# Designing a nanobody against a bacterial mRNA interferase

The target is a bacterial mRNA interferase: MHRGEIYLVDLRNPVGSEQSGVRPAVIVQNEVGNAHSPTTIICPLTSQVKNMGATHVTLSPDDCGILKESTVLCEQVRVIDKSRIRNKVGEIRNKEKIEAINQKLLISIGII

The starting nanobody, numbered sequentially along its chain: QVQLVESGGGLVQAGGSLRLSCAASGSISSIYSMGWYRQAPGKERELVAAIRIATGITYYADSVKGRFTISRDNAKNTVYLQMNSLKPEDTAVYYCAAISRTGLTYYWGQGTQVTVSS

All structures and binding changes here are computer predictions, not lab measurements.

Trial 1. With T102D/Y106F in CDR3, the binder is predicted to underperform the starting design. T102 had a backbone hydrogen bond to target S47, and Y106 lay against target L8, L67 and V89. The variant has no reliable pose, so either the added charge or the missing hydroxyl could be responsible.

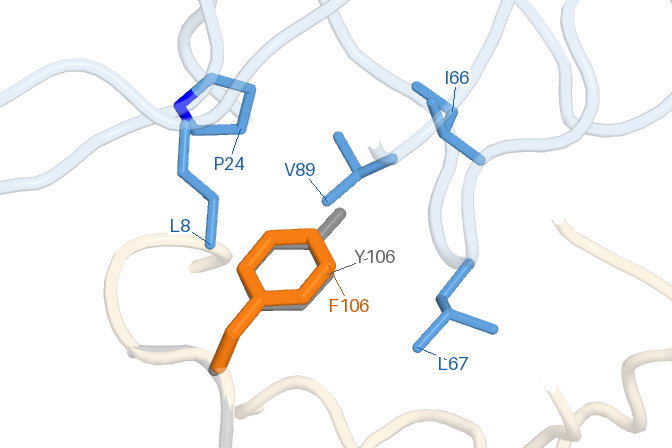
Y106F near target L8, P24, I66, L67 and V89, with the old side chain gray, the new one orange and target residues blue. These views use one predicted model apiece and draw its polar contacts as dashes; the description keeps to bonds found in a majority of the models.

Trial 2. Bearing I99V in CDR3, the binder is expected to bind about as strongly as before. The shorter valine keeps contact with target L67 but no longer reaches target K68, while binder Y106 gains a hydrogen bond to the L67 backbone. These may offset each other, and I99 stays.

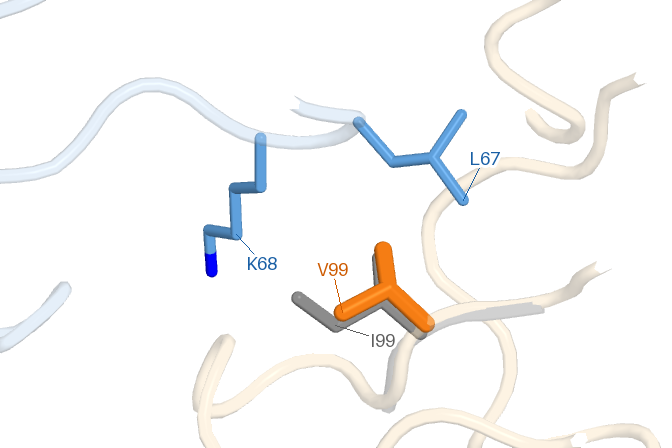
I99V beside target L67 and K68.

Trial 3. Y59H/Y106L comes out as unfavorable in the prediction. It replaces two tyrosines: Y59 in CDR2, which rested on target P61, D62 and G65, and Y106 on the hydrophobic patch around target L67. Smaller side chains may cover these surfaces less well, but the pose is too uncertain to tell.

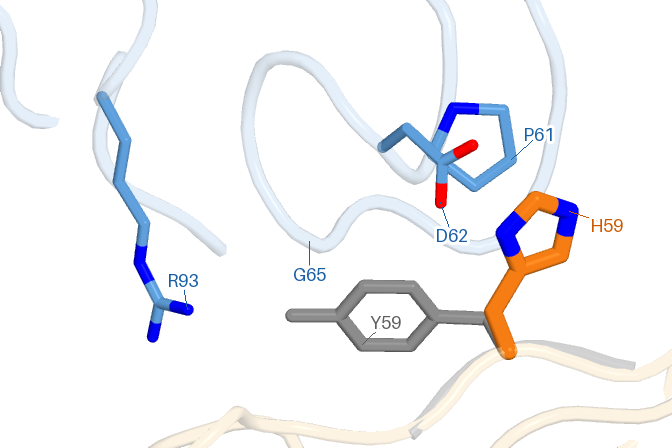
Y59H laid onto the earlier design's pose, near target P61, D62, G65 and R93.

Trial 4. With R52N/S100G, the modelled binder falls behind the starting design. R52 in CDR2 had no consistent target contact, and S100 in CDR3 only grazed target K68, so the contacts do not explain the loss. Glycine might loosen the loop, though no dependable pose emerges to check.

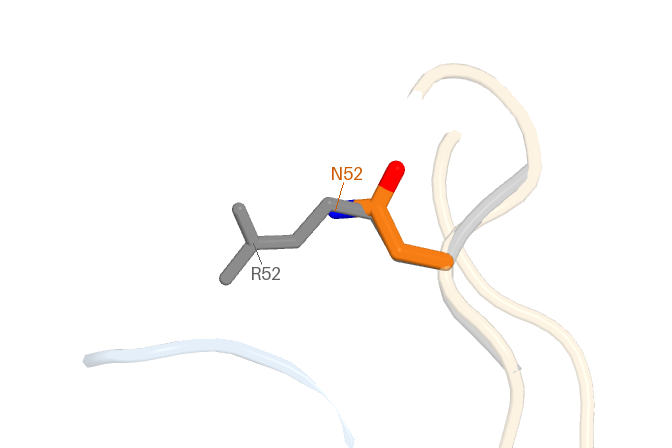
R52N laid onto the earlier design's pose, with no target residue close enough to draw.

Trial 5. Carrying G103S in CDR3, the binder is predicted to bind much more strongly. The glycine only brushed target P24, S47 and K68. Now S103 and binder S100 both make backbone hydrogen bonds to K68, and binder L104 settles onto target P24 and L45, although T102 loses its bond to S47. Serine is less flexible than glycine and plausibly steadies the loop in a shape that fits. This becomes the best design so far.

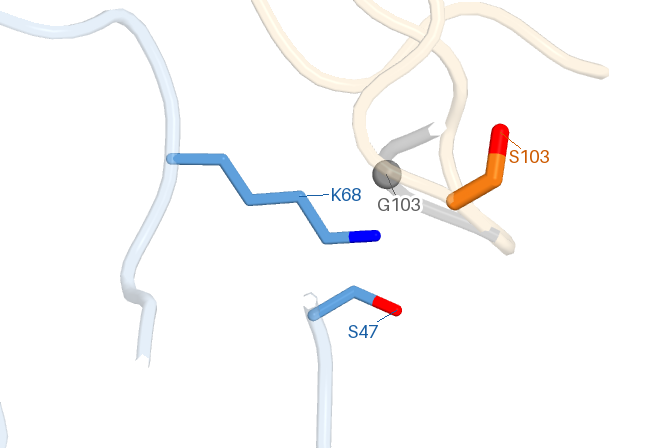
G103S beside target S47 and K68.

Trial 6. Y32D/A54R is computed to be favorable. In CDR1, D32 keeps the tyrosine's contact with target K68 and adds a salt bridge, while R54 in CDR2, like the alanine, has no lasting contact. The backbone bonds from binder S100, R101 and S103 to K68 disappear, T102 regains its bond to target S47, and binder R52 now sits near the like-charged K68. The salt bridge is the likeliest benefit, though the pair does not isolate it. Both changes carry forward.

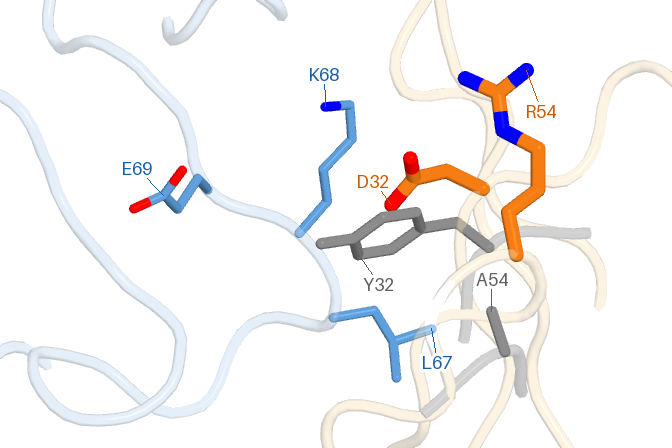
Y32D/A54R, with target L67, K68 and E69.

Trial 7. With A98L at the base of CDR3, the binder is predicted to trail the best design so far. Leucine makes no more contact with target L67 than alanine's light touch. The three backbone bonds to target K68 return, but the D32 salt bridge and T102's bond to target S47 are lost. The extra bulk may shift the loops without adding useful packing.

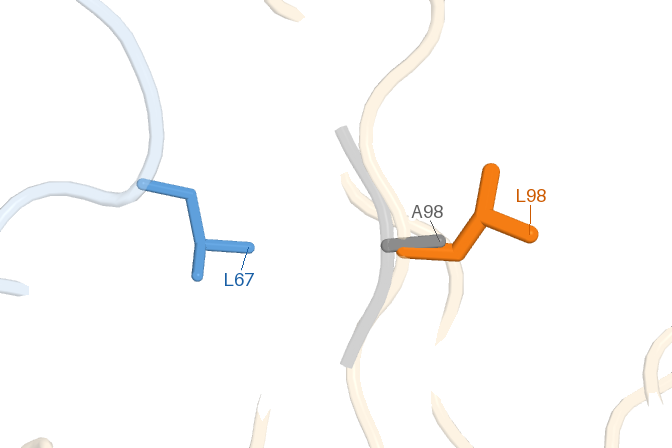
A98L beside target L67.

Trial 8. Bearing R52K/T102N, the binder is expected to bind more strongly. K52 still places a positive charge near target K68, and N102 only skims target S47, where threonine had a backbone hydrogen bond. The contacts offer no clear reason for the gain, and neither change can be credited alone. Both join the best design so far.

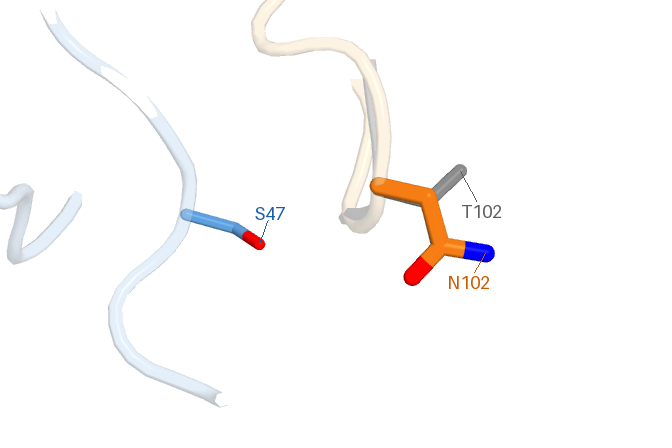
T102N beside target S47.

Trial 9. The prediction for S100T/L104G is strongly unfavorable. Binder L104 was nestled against target P24, L45, T46, S47 and K68, whereas glycine hardly reaches P24 and S47. Position 100 merely trades a faint contact with K68 for one with S47. Losing the leucine's packing, and perhaps loosening CDR3, probably accounts for most of the drop.

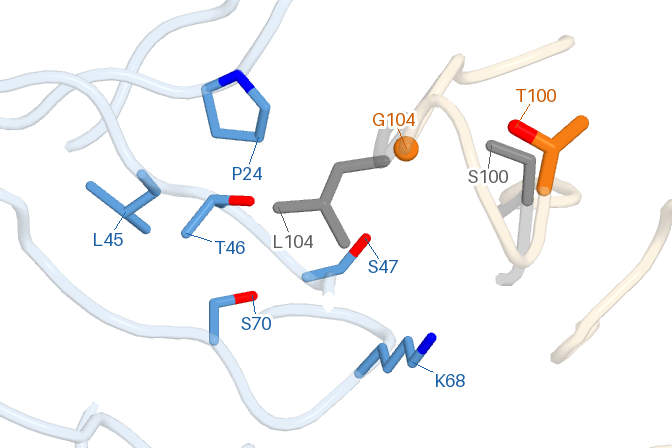
S100T/L104G, with target P24, L45, T46, S47, K68 and S70.

Trial 10. With I99L/Y106D, the modelled binder falls far short of the best design so far. I99 lay against target L67 and K68, while Y106 covered target L8, L67 and V89 and by now also hydrogen bonded to the L67 backbone. A charged aspartate should suit that greasy patch poorly, but with two changes and no trustworthy pose, this remains an inference.

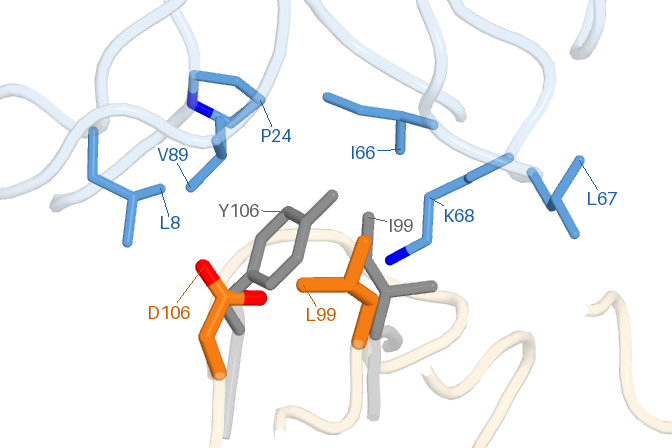
I99L/Y106D, with target L8, P24, I66, L67, K68 and V89.

Trial 11. Carrying R101Y in CDR3, the binder is predicted to bind less strongly. The arginine only grazed target S47 and K68, and the tyrosine gains a backbone hydrogen bond to S47. An extra bond evidently need not help, and the contacts leave the decline unexplained.

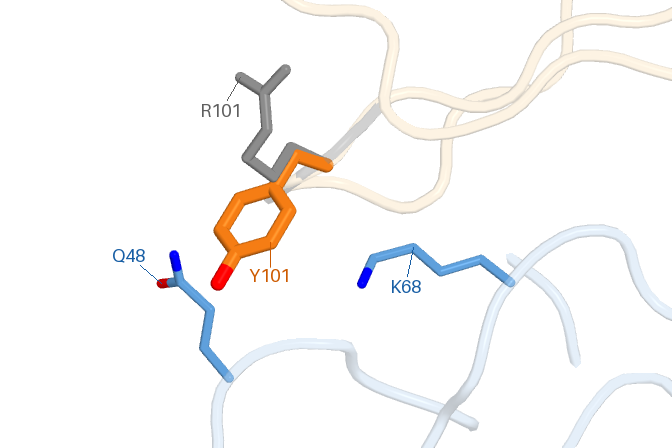
R101Y near target Q48 and K68.

Trial 12. D32Y, which restores the original tyrosine, is computed to be unfavorable. The ring still touches target K68 but cannot form a salt bridge. The three CDR3 backbone bonds to K68 return, while binder S33 loses its packing on target L67 and framework E44 loses its salt bridge to target K88. This single change supports the aspartate's role in trial 6.

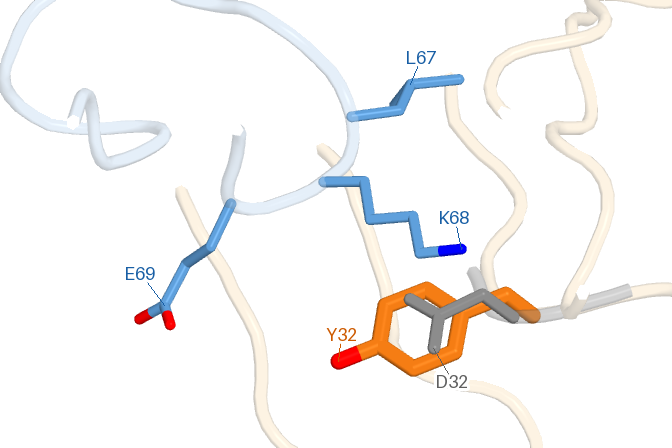
D32Y beside target L67, K68 and E69.

Trial 13. With D32G, the binder is predicted to do far worse than the best design so far. Glycine gives up both the salt bridge and the packing against target K68. Backbone bonds from binder S100 and R101 to K68, and a new L104 contact with target S70, do not compensate. The steeper fall than with tyrosine suggests that side-chain contact matters here as well as charge.

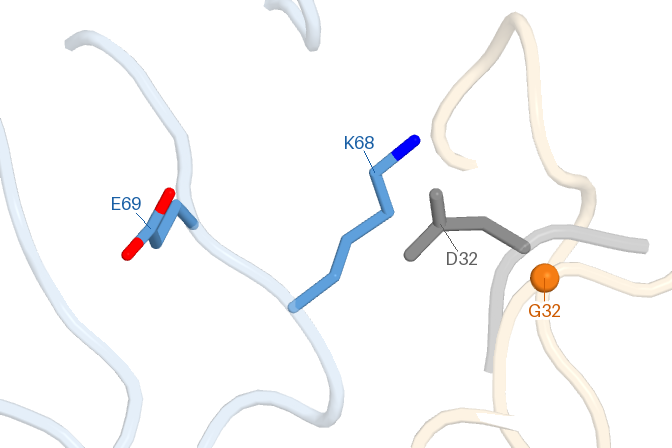
D32G near target K68 and E69.

Trial 14. Bearing D32Y/T55S, the binder is expected to bind less strongly. Y32 touches target K68 and hydrogen bonds to target E69, while position 55 in CDR2 has no steady contact either way. The CDR3 backbone bonds to K68 reappear, but binder S33 and L47 lose their packing on target L67 and I66, respectively. As in trial 12, neutral hydrogen bonds seem a poor substitute for the salt bridge.

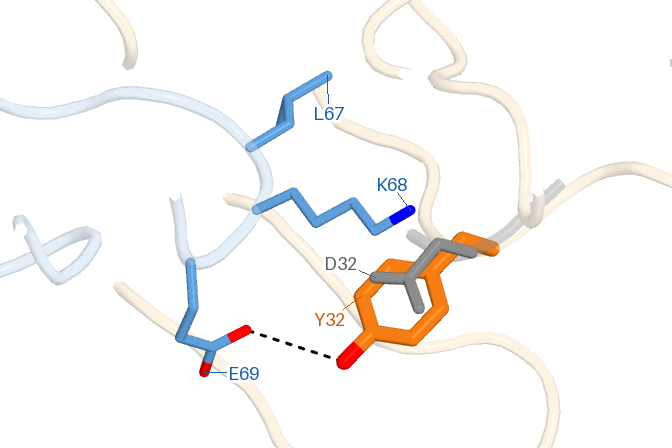
D32Y with target L67, K68 and E69.

Trial 15. Y59F/I99L is strongly unfavorable in the prediction. F59 touches target G65 instead of P61 and D62, while L99 keeps the isoleucine's contacts with target L67 and K68. Binder A50 gains contact with L67, but E44 loses its salt bridge to target K88 and L47 leaves target I66. The missing hydroxyl or the altered branching may shift the framework's seating.

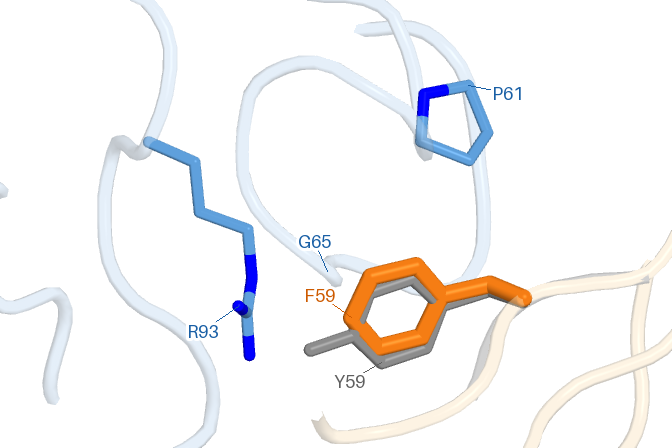
Y59F, with the old binder laid onto the new pose, near target P61, G65 and R93.

Trial 16. With D32N/A97G, the modelled binder lags far behind the best design so far. Asparagine has roughly aspartate's shape but lacks the charge that paired with target K68. A97, which only lightly touched target L67, may help support the base of CDR3. No convincing pose is found, and the two effects cannot be separated.

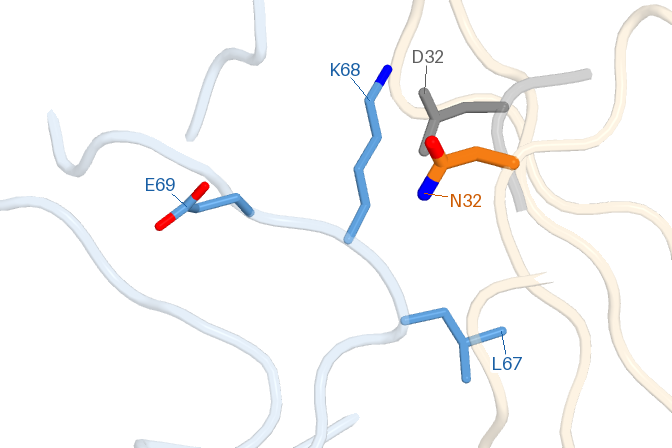
D32N with target L67, K68 and E69.

Trial 17. Carrying D32Q/R101K, the binder is predicted to bind much less strongly. Q32 touches target K68 without a salt bridge, while binder S100, K101 and S103 make backbone bonds to it. Binder E44 also loses its salt bridge to target K88, and L47 its contact with target I66. The missing negative charge at position 32 is a likely contributor, though R101K may share the cost.

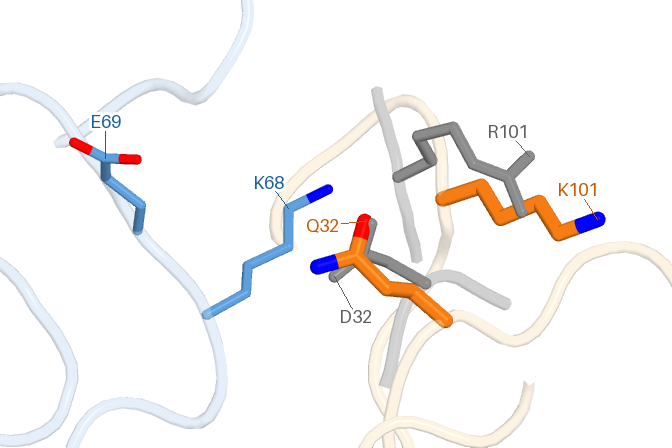
D32Q/R101K beside target K68 and E69.

The best design overall comes from trial 8 and carries Y32D/R52K/A54R/T102N/G103S. It is predicted to bind far better than the start, with a confidently modelled interface: QVQLVESGGGLVQAGGSLRLSCAASGSISSIDSMGWYRQAPGKERELVAAIKIRTGITYYADSVKGRFTISRDNAKNTVYLQMNSLKPEDTAVYYCAAISRNSLTYYWGQGTQVTVSS

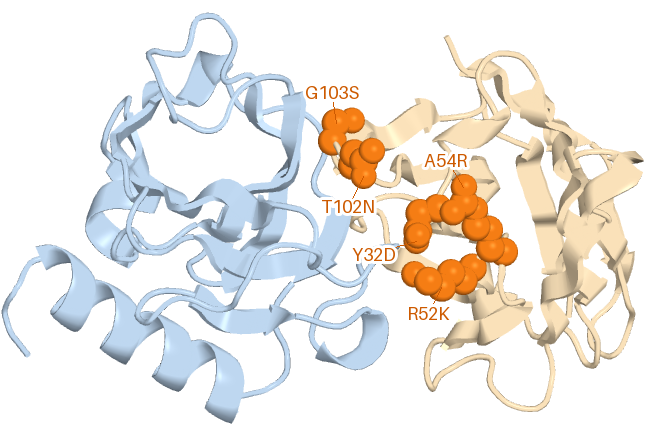
The final complex, with the target pale blue, the binder pale orange and the side chains that differ from the start as orange spheres.

The predictions favor a binder that grips the target's loop from G65 to K68. Target L67 anchors a hydrophobic contact involving binder Y37, L47, I99 and Y106, which Y37, Y106 and W108 extend to target V89. The tyrosines at 37 and 106 also hydrogen bond to the target backbone. At the edges, binder Y59 rests on target P61 and D62, and binder E44 pairs with target K88. The framework contacts were never changed directly, so their importance is inferred from the structures.

Target K68 appears to want a negative partner, and aspartate at binder position 32 is the best option tried. In CDR3, the predictions favor serine over glycine at 103 and a substantial hydrophobic side chain at 104, where leucine meets target P24 and L45. K52, R54 and N102 belong to winning pairs, but their individual value is unknown.

The predictions argue against neutralizing position 32, adding bulk at 98 or putting tyrosine at 101. Every variant that introduced a glycine or replaced Y59 or Y106 also fared worse, although most carried a second change. Extra backbone hydrogen bonds to target K68 are no goal in themselves, since they never made up for losing the salt bridge.